Reading a minibinder interface on a putative pre-16S rRNA nuclease

The target, a putative bacterial pre-16S rRNA nuclease: MSKIMALDLGDQWVGIALTDESCLIARPLTTVQTSELTAFLKNIITQETLQCIIVGHPRTMAGRESEQTRKIITQKENLEKEFTSIPFLLWDERLSSQRAQTLGPQKNKEEKLRSHARAAAFILDSYISYLQTTKGNSNDY

The starting binder, 68 residues long: QNFTVEDYELFFENLFLKVKEGAKRKRLEQIFNAFMRFIEENGLEKEKELLRMAREARRLVESVPANQ

The site spans a target loop carrying Asp20, Leu24 and Ile25, the adjoining strand with Arg27 and Pro28, and a helical face that includes Arg118, Phe122, Asp125 and Ser129. The binder meets it with its N-terminal loop and helices 1 and 3.

Nothing here has been assayed: all structures and effects on binding are model predictions. Each design mutates the incumbent, the best binder so far, and is compared with it.

What does p.Leu10His/p.Arg55Lys do? Prediction: the design ranks worse. In helix 1, His10 keeps leucine's contact with target Pro28 and adds target Arg118. In helix 3, Lys55 still lies against target Leu24, but the binder's Leu51 and Arg58 lose their packing there. That loosening may be the cost, though the two mutations cannot be separated.

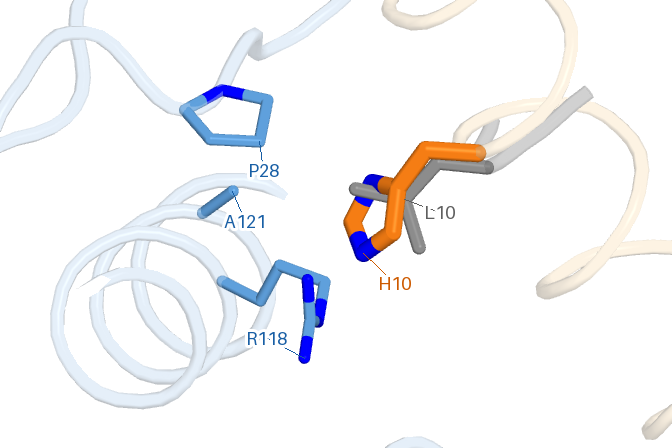
The p.Leu10His mutation near target Pro28, Arg118 and Ala121, with the old side chain gray, the new one orange and target residues blue. Each close-up shows one of several predicted models, with close polar atoms joined by dashes; some don't hold up in repeat predictions, and the text doesn't count them.

How does p.Glu13Phe/p.Lys18Thr in helix 1 fare? Prediction: computed binding goes down. The model cannot place the binder reliably. Glu13 has no stable target contact in the incumbent, whereas Lys18 forms a salt bridge with target Asp125 and a hydrogen bond to target Ser129. Short, neutral threonine cannot supply that charge pair, a plausible cause of the loss.

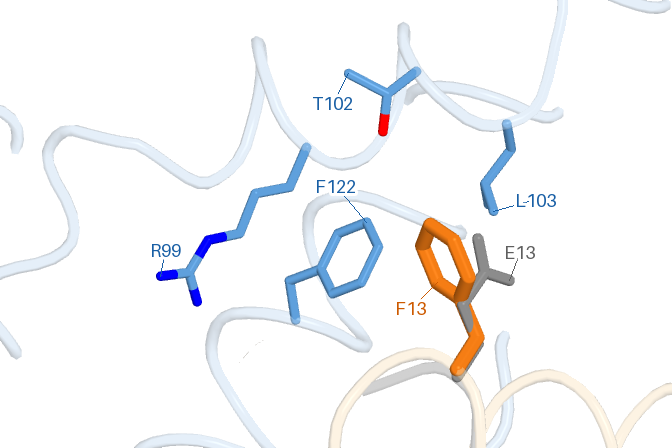
The p.Glu13Phe mutation with target Arg99, Thr102, Leu103 and Phe122.

What follows from p.Tyr8Ile/p.Lys18Phe? Prediction: this is expected to be a far weaker binder. Its placement is uncertain. Helix 1 gives up both the Tyr8 ring that rests on target Ile25 and the lysine charge that pairs with target Asp125; either could matter.

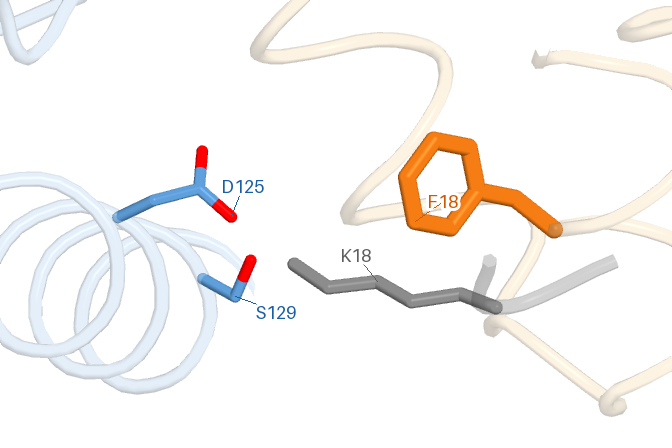
The p.Lys18Phe mutation, laid onto the earlier design's pose, with target Asp125 and Ser129.

What happens with p.Phe3Arg in the N-terminal loop? Prediction: the design ranks far worse. Phe3 nestles against target Asp20, Ile25 and Arg27, while the arginine variant finds no dependable position. Arginine could in principle pair with Asp20, but this spot seems to prefer a flat, nonpolar ring.

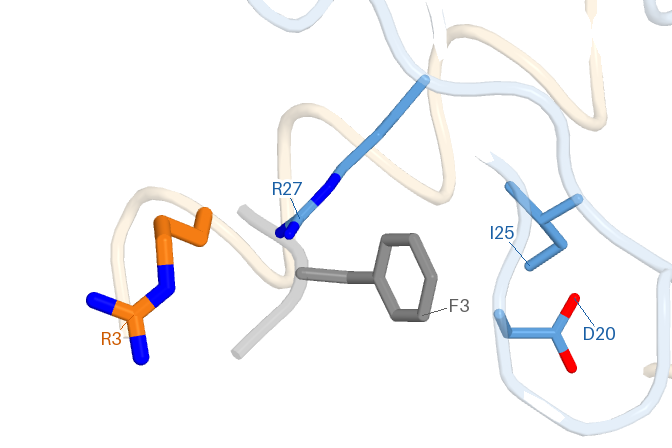
The p.Phe3Arg mutation, laid onto the earlier design's pose, with target Asp20, Ile25 and Arg27.

How does p.Phe11Met compare? Prediction: it is inferior by the score. Phe11 in helix 1 covers target Ile25, and with methionine the docking becomes uncertain. Both side chains are hydrophobic, so the ring's breadth and rigidity probably count.

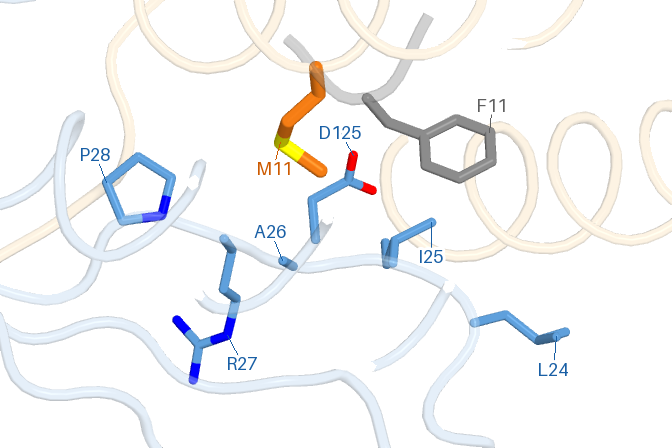
The p.Phe11Met mutation with target Leu24, Ile25, Ala26, Arg27, Pro28 and Asp125.

And p.Gln1Val/p.Phe11Val? Prediction: the design is predicted to bind worse. Position 1 makes no lasting contact before or after. Val11 only grazes target Ile25 and Ala26, and the binder sits differently, suggesting that valine is too small to replace the ring.

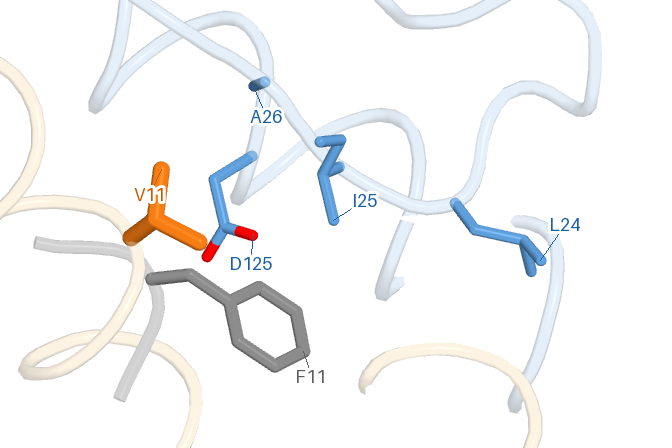
The p.Phe11Val mutation with target Leu24, Ile25, Ala26 and Asp125.

What is the effect of p.Glu62Asp in helix 3? Prediction: computed binding goes up. Aspartate keeps glutamate's hydrogen bond to target Ser129 and its packing against Ser129 and Gln132, while binder Val64 now meets target Thr133. The shorter acid may let this end of the binder settle closer. Asp62 is carried forward.

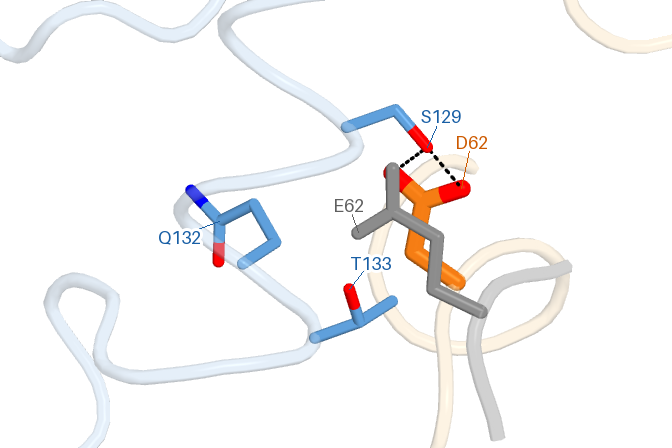
The p.Glu62Asp mutation with target Ser129, Gln132 and Thr133.

Where does p.Leu51Gln land? Prediction: it ranks worse. Leu51 in helix 3 sits against target Leu24 and Ile25, whereas glutamine merely brushes target Asp20, Ser22 and Leu24. A polar amide is probably a poor cover for this hydrophobic patch.

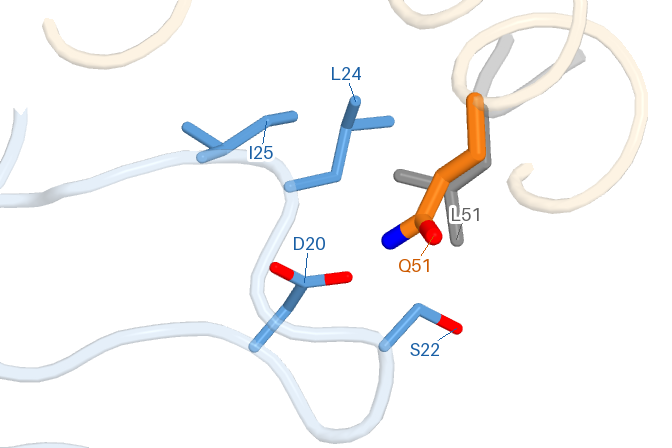
The p.Leu51Gln mutation with target Asp20, Ser22, Leu24 and Ile25.

What about p.Arg58Leu? Prediction: the result is far inferior by the score. No reliable arrangement emerges. From helix 3, Arg58 hydrogen-bonds to the backbone of target Leu24, forms a salt bridge with target Asp125, and lies along target Leu24, Ile128 and Gln132. Leucine lacks the reach and the charged tip that appear to tie the target's loop and helix to the binder.

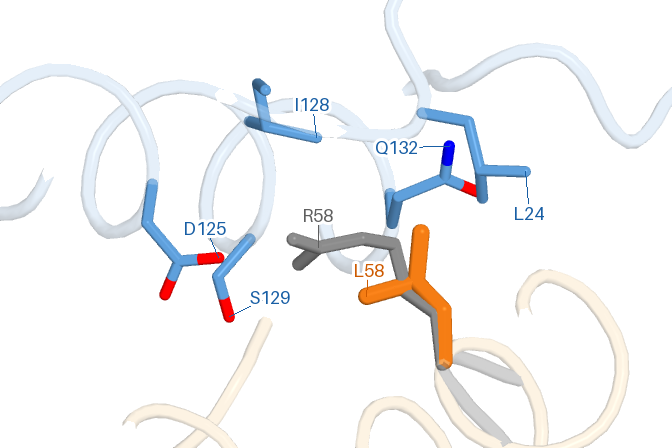
The p.Arg58Leu mutation, laid onto the earlier design's pose, with target Leu24, Asp125, Ile128, Ser129 and Gln132.

What does p.Arg55Leu bring? Prediction: a weaker binder is expected. Leu55 still touches target Leu24, and binder Leu51 picks up target Asp20. However, binder Arg58 loses its packing on Leu24, as in the Lys55 design, and binder Asn14 loses target Asp125. Arg55 may help hold its neighbours in place.

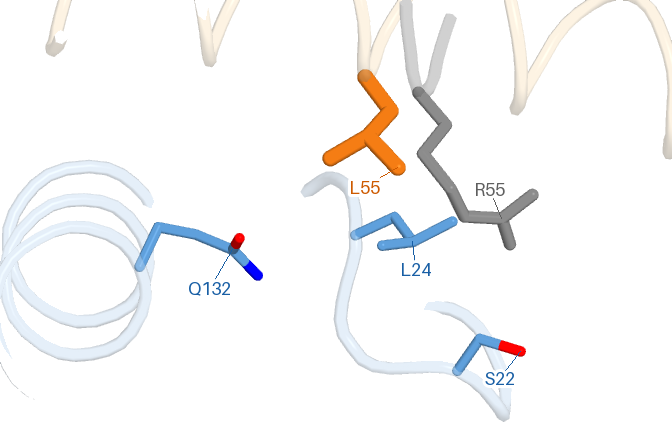
The p.Arg55Leu mutation with target Ser22, Leu24 and Gln132.

How does p.Glu6Tyr in helix 1 do? Prediction: computed binding goes down sharply. Glu6 has no persistent contact, and tyrosine only skims target Pro28 and Arg118, while binder Val64 loses target Thr133. These small changes do not explain so large a drop, though removing an acid near Arg118 may contribute.

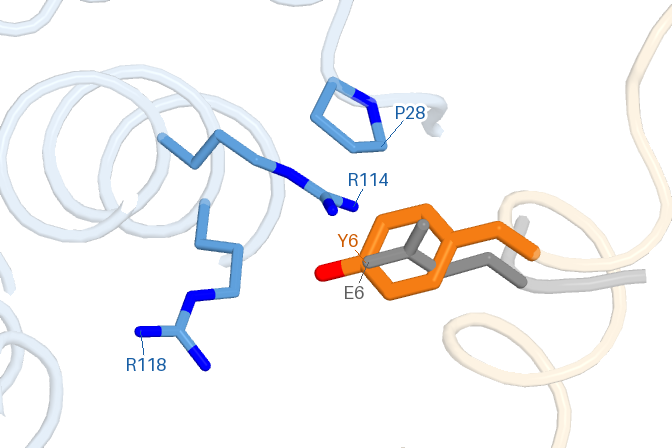
The p.Glu6Tyr mutation with target Pro28, Arg114 and Arg118.

What comes of p.Asn2Tyr/p.Arg59Glu? Prediction: the design is superior by the score. Asn2 in the N-terminal loop lightly touches target Arg27, but Tyr2 holds no stable contact in this model, and neither residue at position 59 in helix 3 does. The contacts leave the gain unexplained. Both mutations join the incumbent.

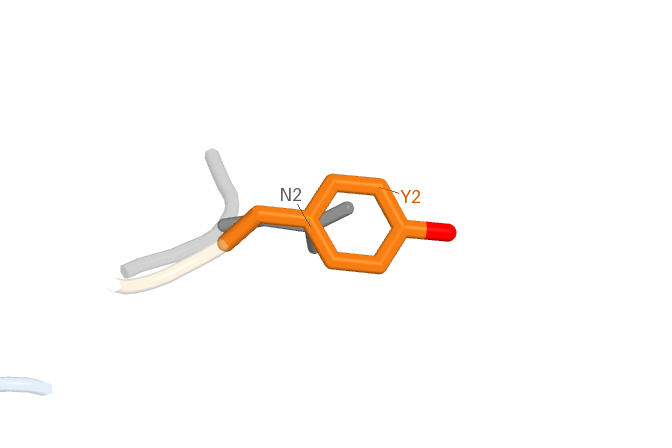
The p.Asn2Tyr mutation, with no target residue close enough to be drawn.

What does p.Phe3Pro do? Prediction: it is predicted to bind far worse. The binder's position becomes uncertain. Proline constrains the backbone and offers little surface to target Asp20, Ile25 and Arg27. As with arginine, the missing aromatic ring is the likely cause.

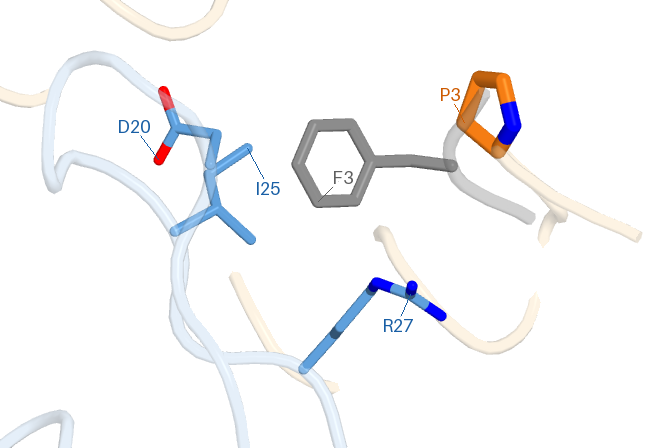
The p.Phe3Pro mutation, laid onto the earlier design's pose, with target Asp20, Ile25 and Arg27.

How does p.Leu10Phe/p.Leu51Val rank? Prediction: worse than the incumbent. Phe10 retains the contacts Leu10 now has with target Pro28 and Arg118, but trades target Phe122 for Ala121. The smaller Val51 scarcely reaches target Leu24. A new salt bridge from binder Glu6 to target Arg118 apparently does not compensate, and either mutation could be responsible.

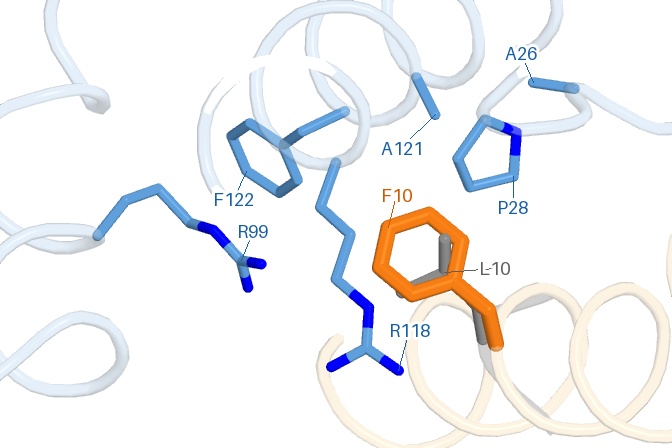
The p.Leu10Phe mutation with target Ala26, Pro28, Arg99, Arg118, Ala121 and Phe122.

What is the outcome of p.Phe11Gln/p.Glu13Ala? Prediction: computed binding goes down steeply. The model settles on no clear placement. A polar side chain replaces the ring on target Ile25, and alanine removes the salt bridge that Glu13 makes with target Arg118 in this incumbent. Both losses may contribute.

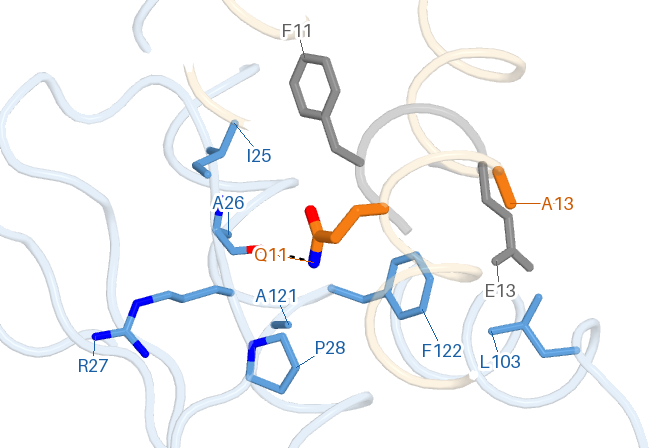
The p.Phe11Gln/p.Glu13Ala mutations with target Ile25, Ala26, Arg27, Pro28, Leu103, Ala121 and Phe122.

What happens with p.Asn14Met in helix 1? Prediction: this is expected to be a far stronger binder. Methionine touches the same target residues as asparagine, Phe122 and Asp125, but its longer, nonpolar chain probably fits the aromatic ring better. Elsewhere, binder Ala54 gains packing against target Ile25, and Asp62 gains a backbone hydrogen bond with target Thr133, suggesting snugger seating overall. Met14 is kept.

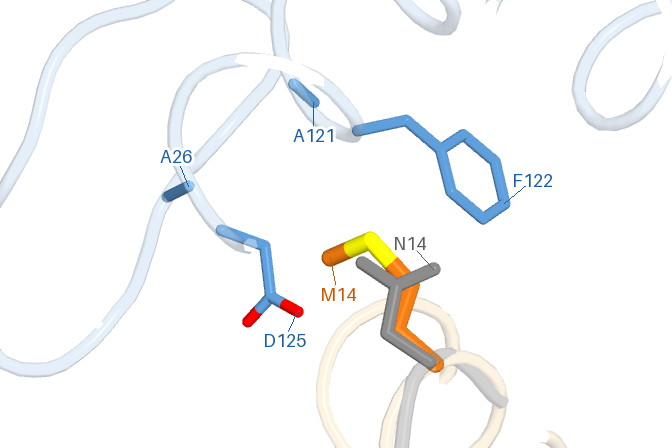
The p.Asn14Met mutation with target Ala26, Ala121, Phe122 and Asp125.

How does p.Phe3Leu/p.Phe11Gly fare? Prediction: it ranks far worse. The docking is unreliable once both rings are taken off target Ile25. Leucine preserves some hydrophobic bulk, but glycine has no side chain and tends to destabilize a helix, so this design cannot show whether Leu3 alone would be tolerated.

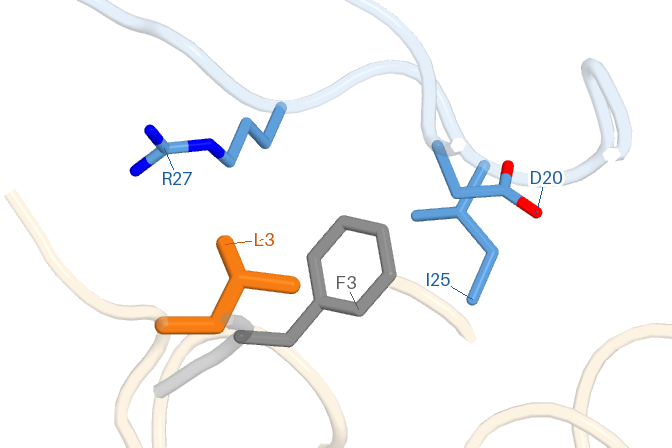
The p.Phe3Leu mutation, laid onto the earlier design's pose, with target Asp20, Ile25 and Arg27.

And p.Tyr8Asp/p.Glu13Leu? Prediction: the design is predicted to bind far worse. Leu13 keeps the contact Glu13 now has with target Leu103 and adds target Phe122. Asp8, however, loses tyrosine's hold on target Ile25, and the binder shifts. Uncovering Ile25 is a plausible cause, though it is not tested alone.

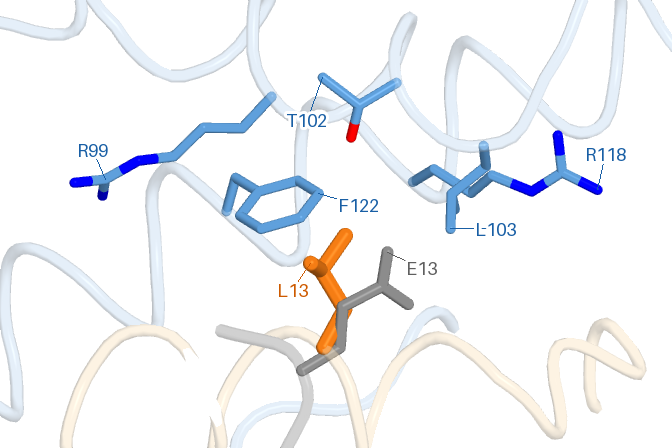
The p.Glu13Leu mutation with target Arg99, Thr102, Leu103, Arg118 and Phe122.

The best design overall carries p.Asn2Tyr/p.Asn14Met/p.Arg59Glu/p.Glu62Asp and ranks far better than the start. Its interface is modelled with confidence, and here Tyr2 does engage the target, lying against Asp20 and Arg27 and hydrogen-bonding to Arg27 and the Thr19 backbone.

Its sequence: QYFTVEDYELFFEMLFLKVKEGAKRKRLEQIFNAFMRFIEENGLEKEKELLRMAREARELVDSVPANQ

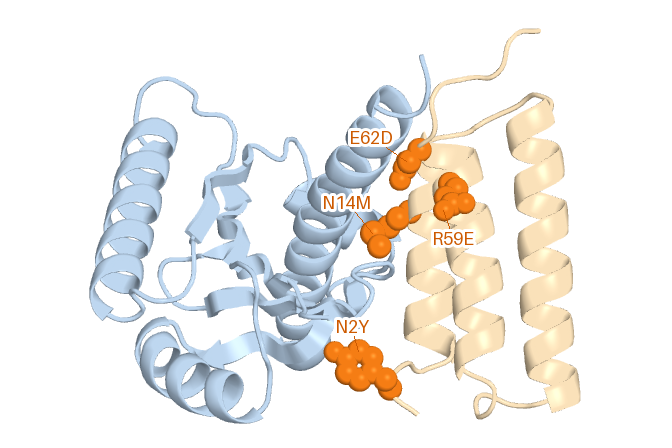
The whole final complex, with the target pale blue, the binder pale orange and side chains that differ from the start as orange spheres.

What does this target want from a binder? The predictions favor hydrophobic cover for target Leu24 and Ile25, with phenylalanine at binder positions 3 and 11 and leucine at 51. Tyr8 and Leu10 also look worth keeping, though neither is changed on its own.

Along the target helix, the predictions favor nonpolar methionine at binder position 14, against target Phe122, and a short acid at 62, by target Ser129. Target Asp125 suits long, positive side chains: binder Arg58 and, on evidence from paired mutations only, Lys18. Binder Arg55 is preferred beside target Leu24.

They disfavor smaller or polar replacements around target Leu24 and Ile25, removing the charges paired with target Asp125, and tyrosine in place of binder Glu6. An added contact is no guarantee of better predicted binding, since several designs gain one and still rank worse.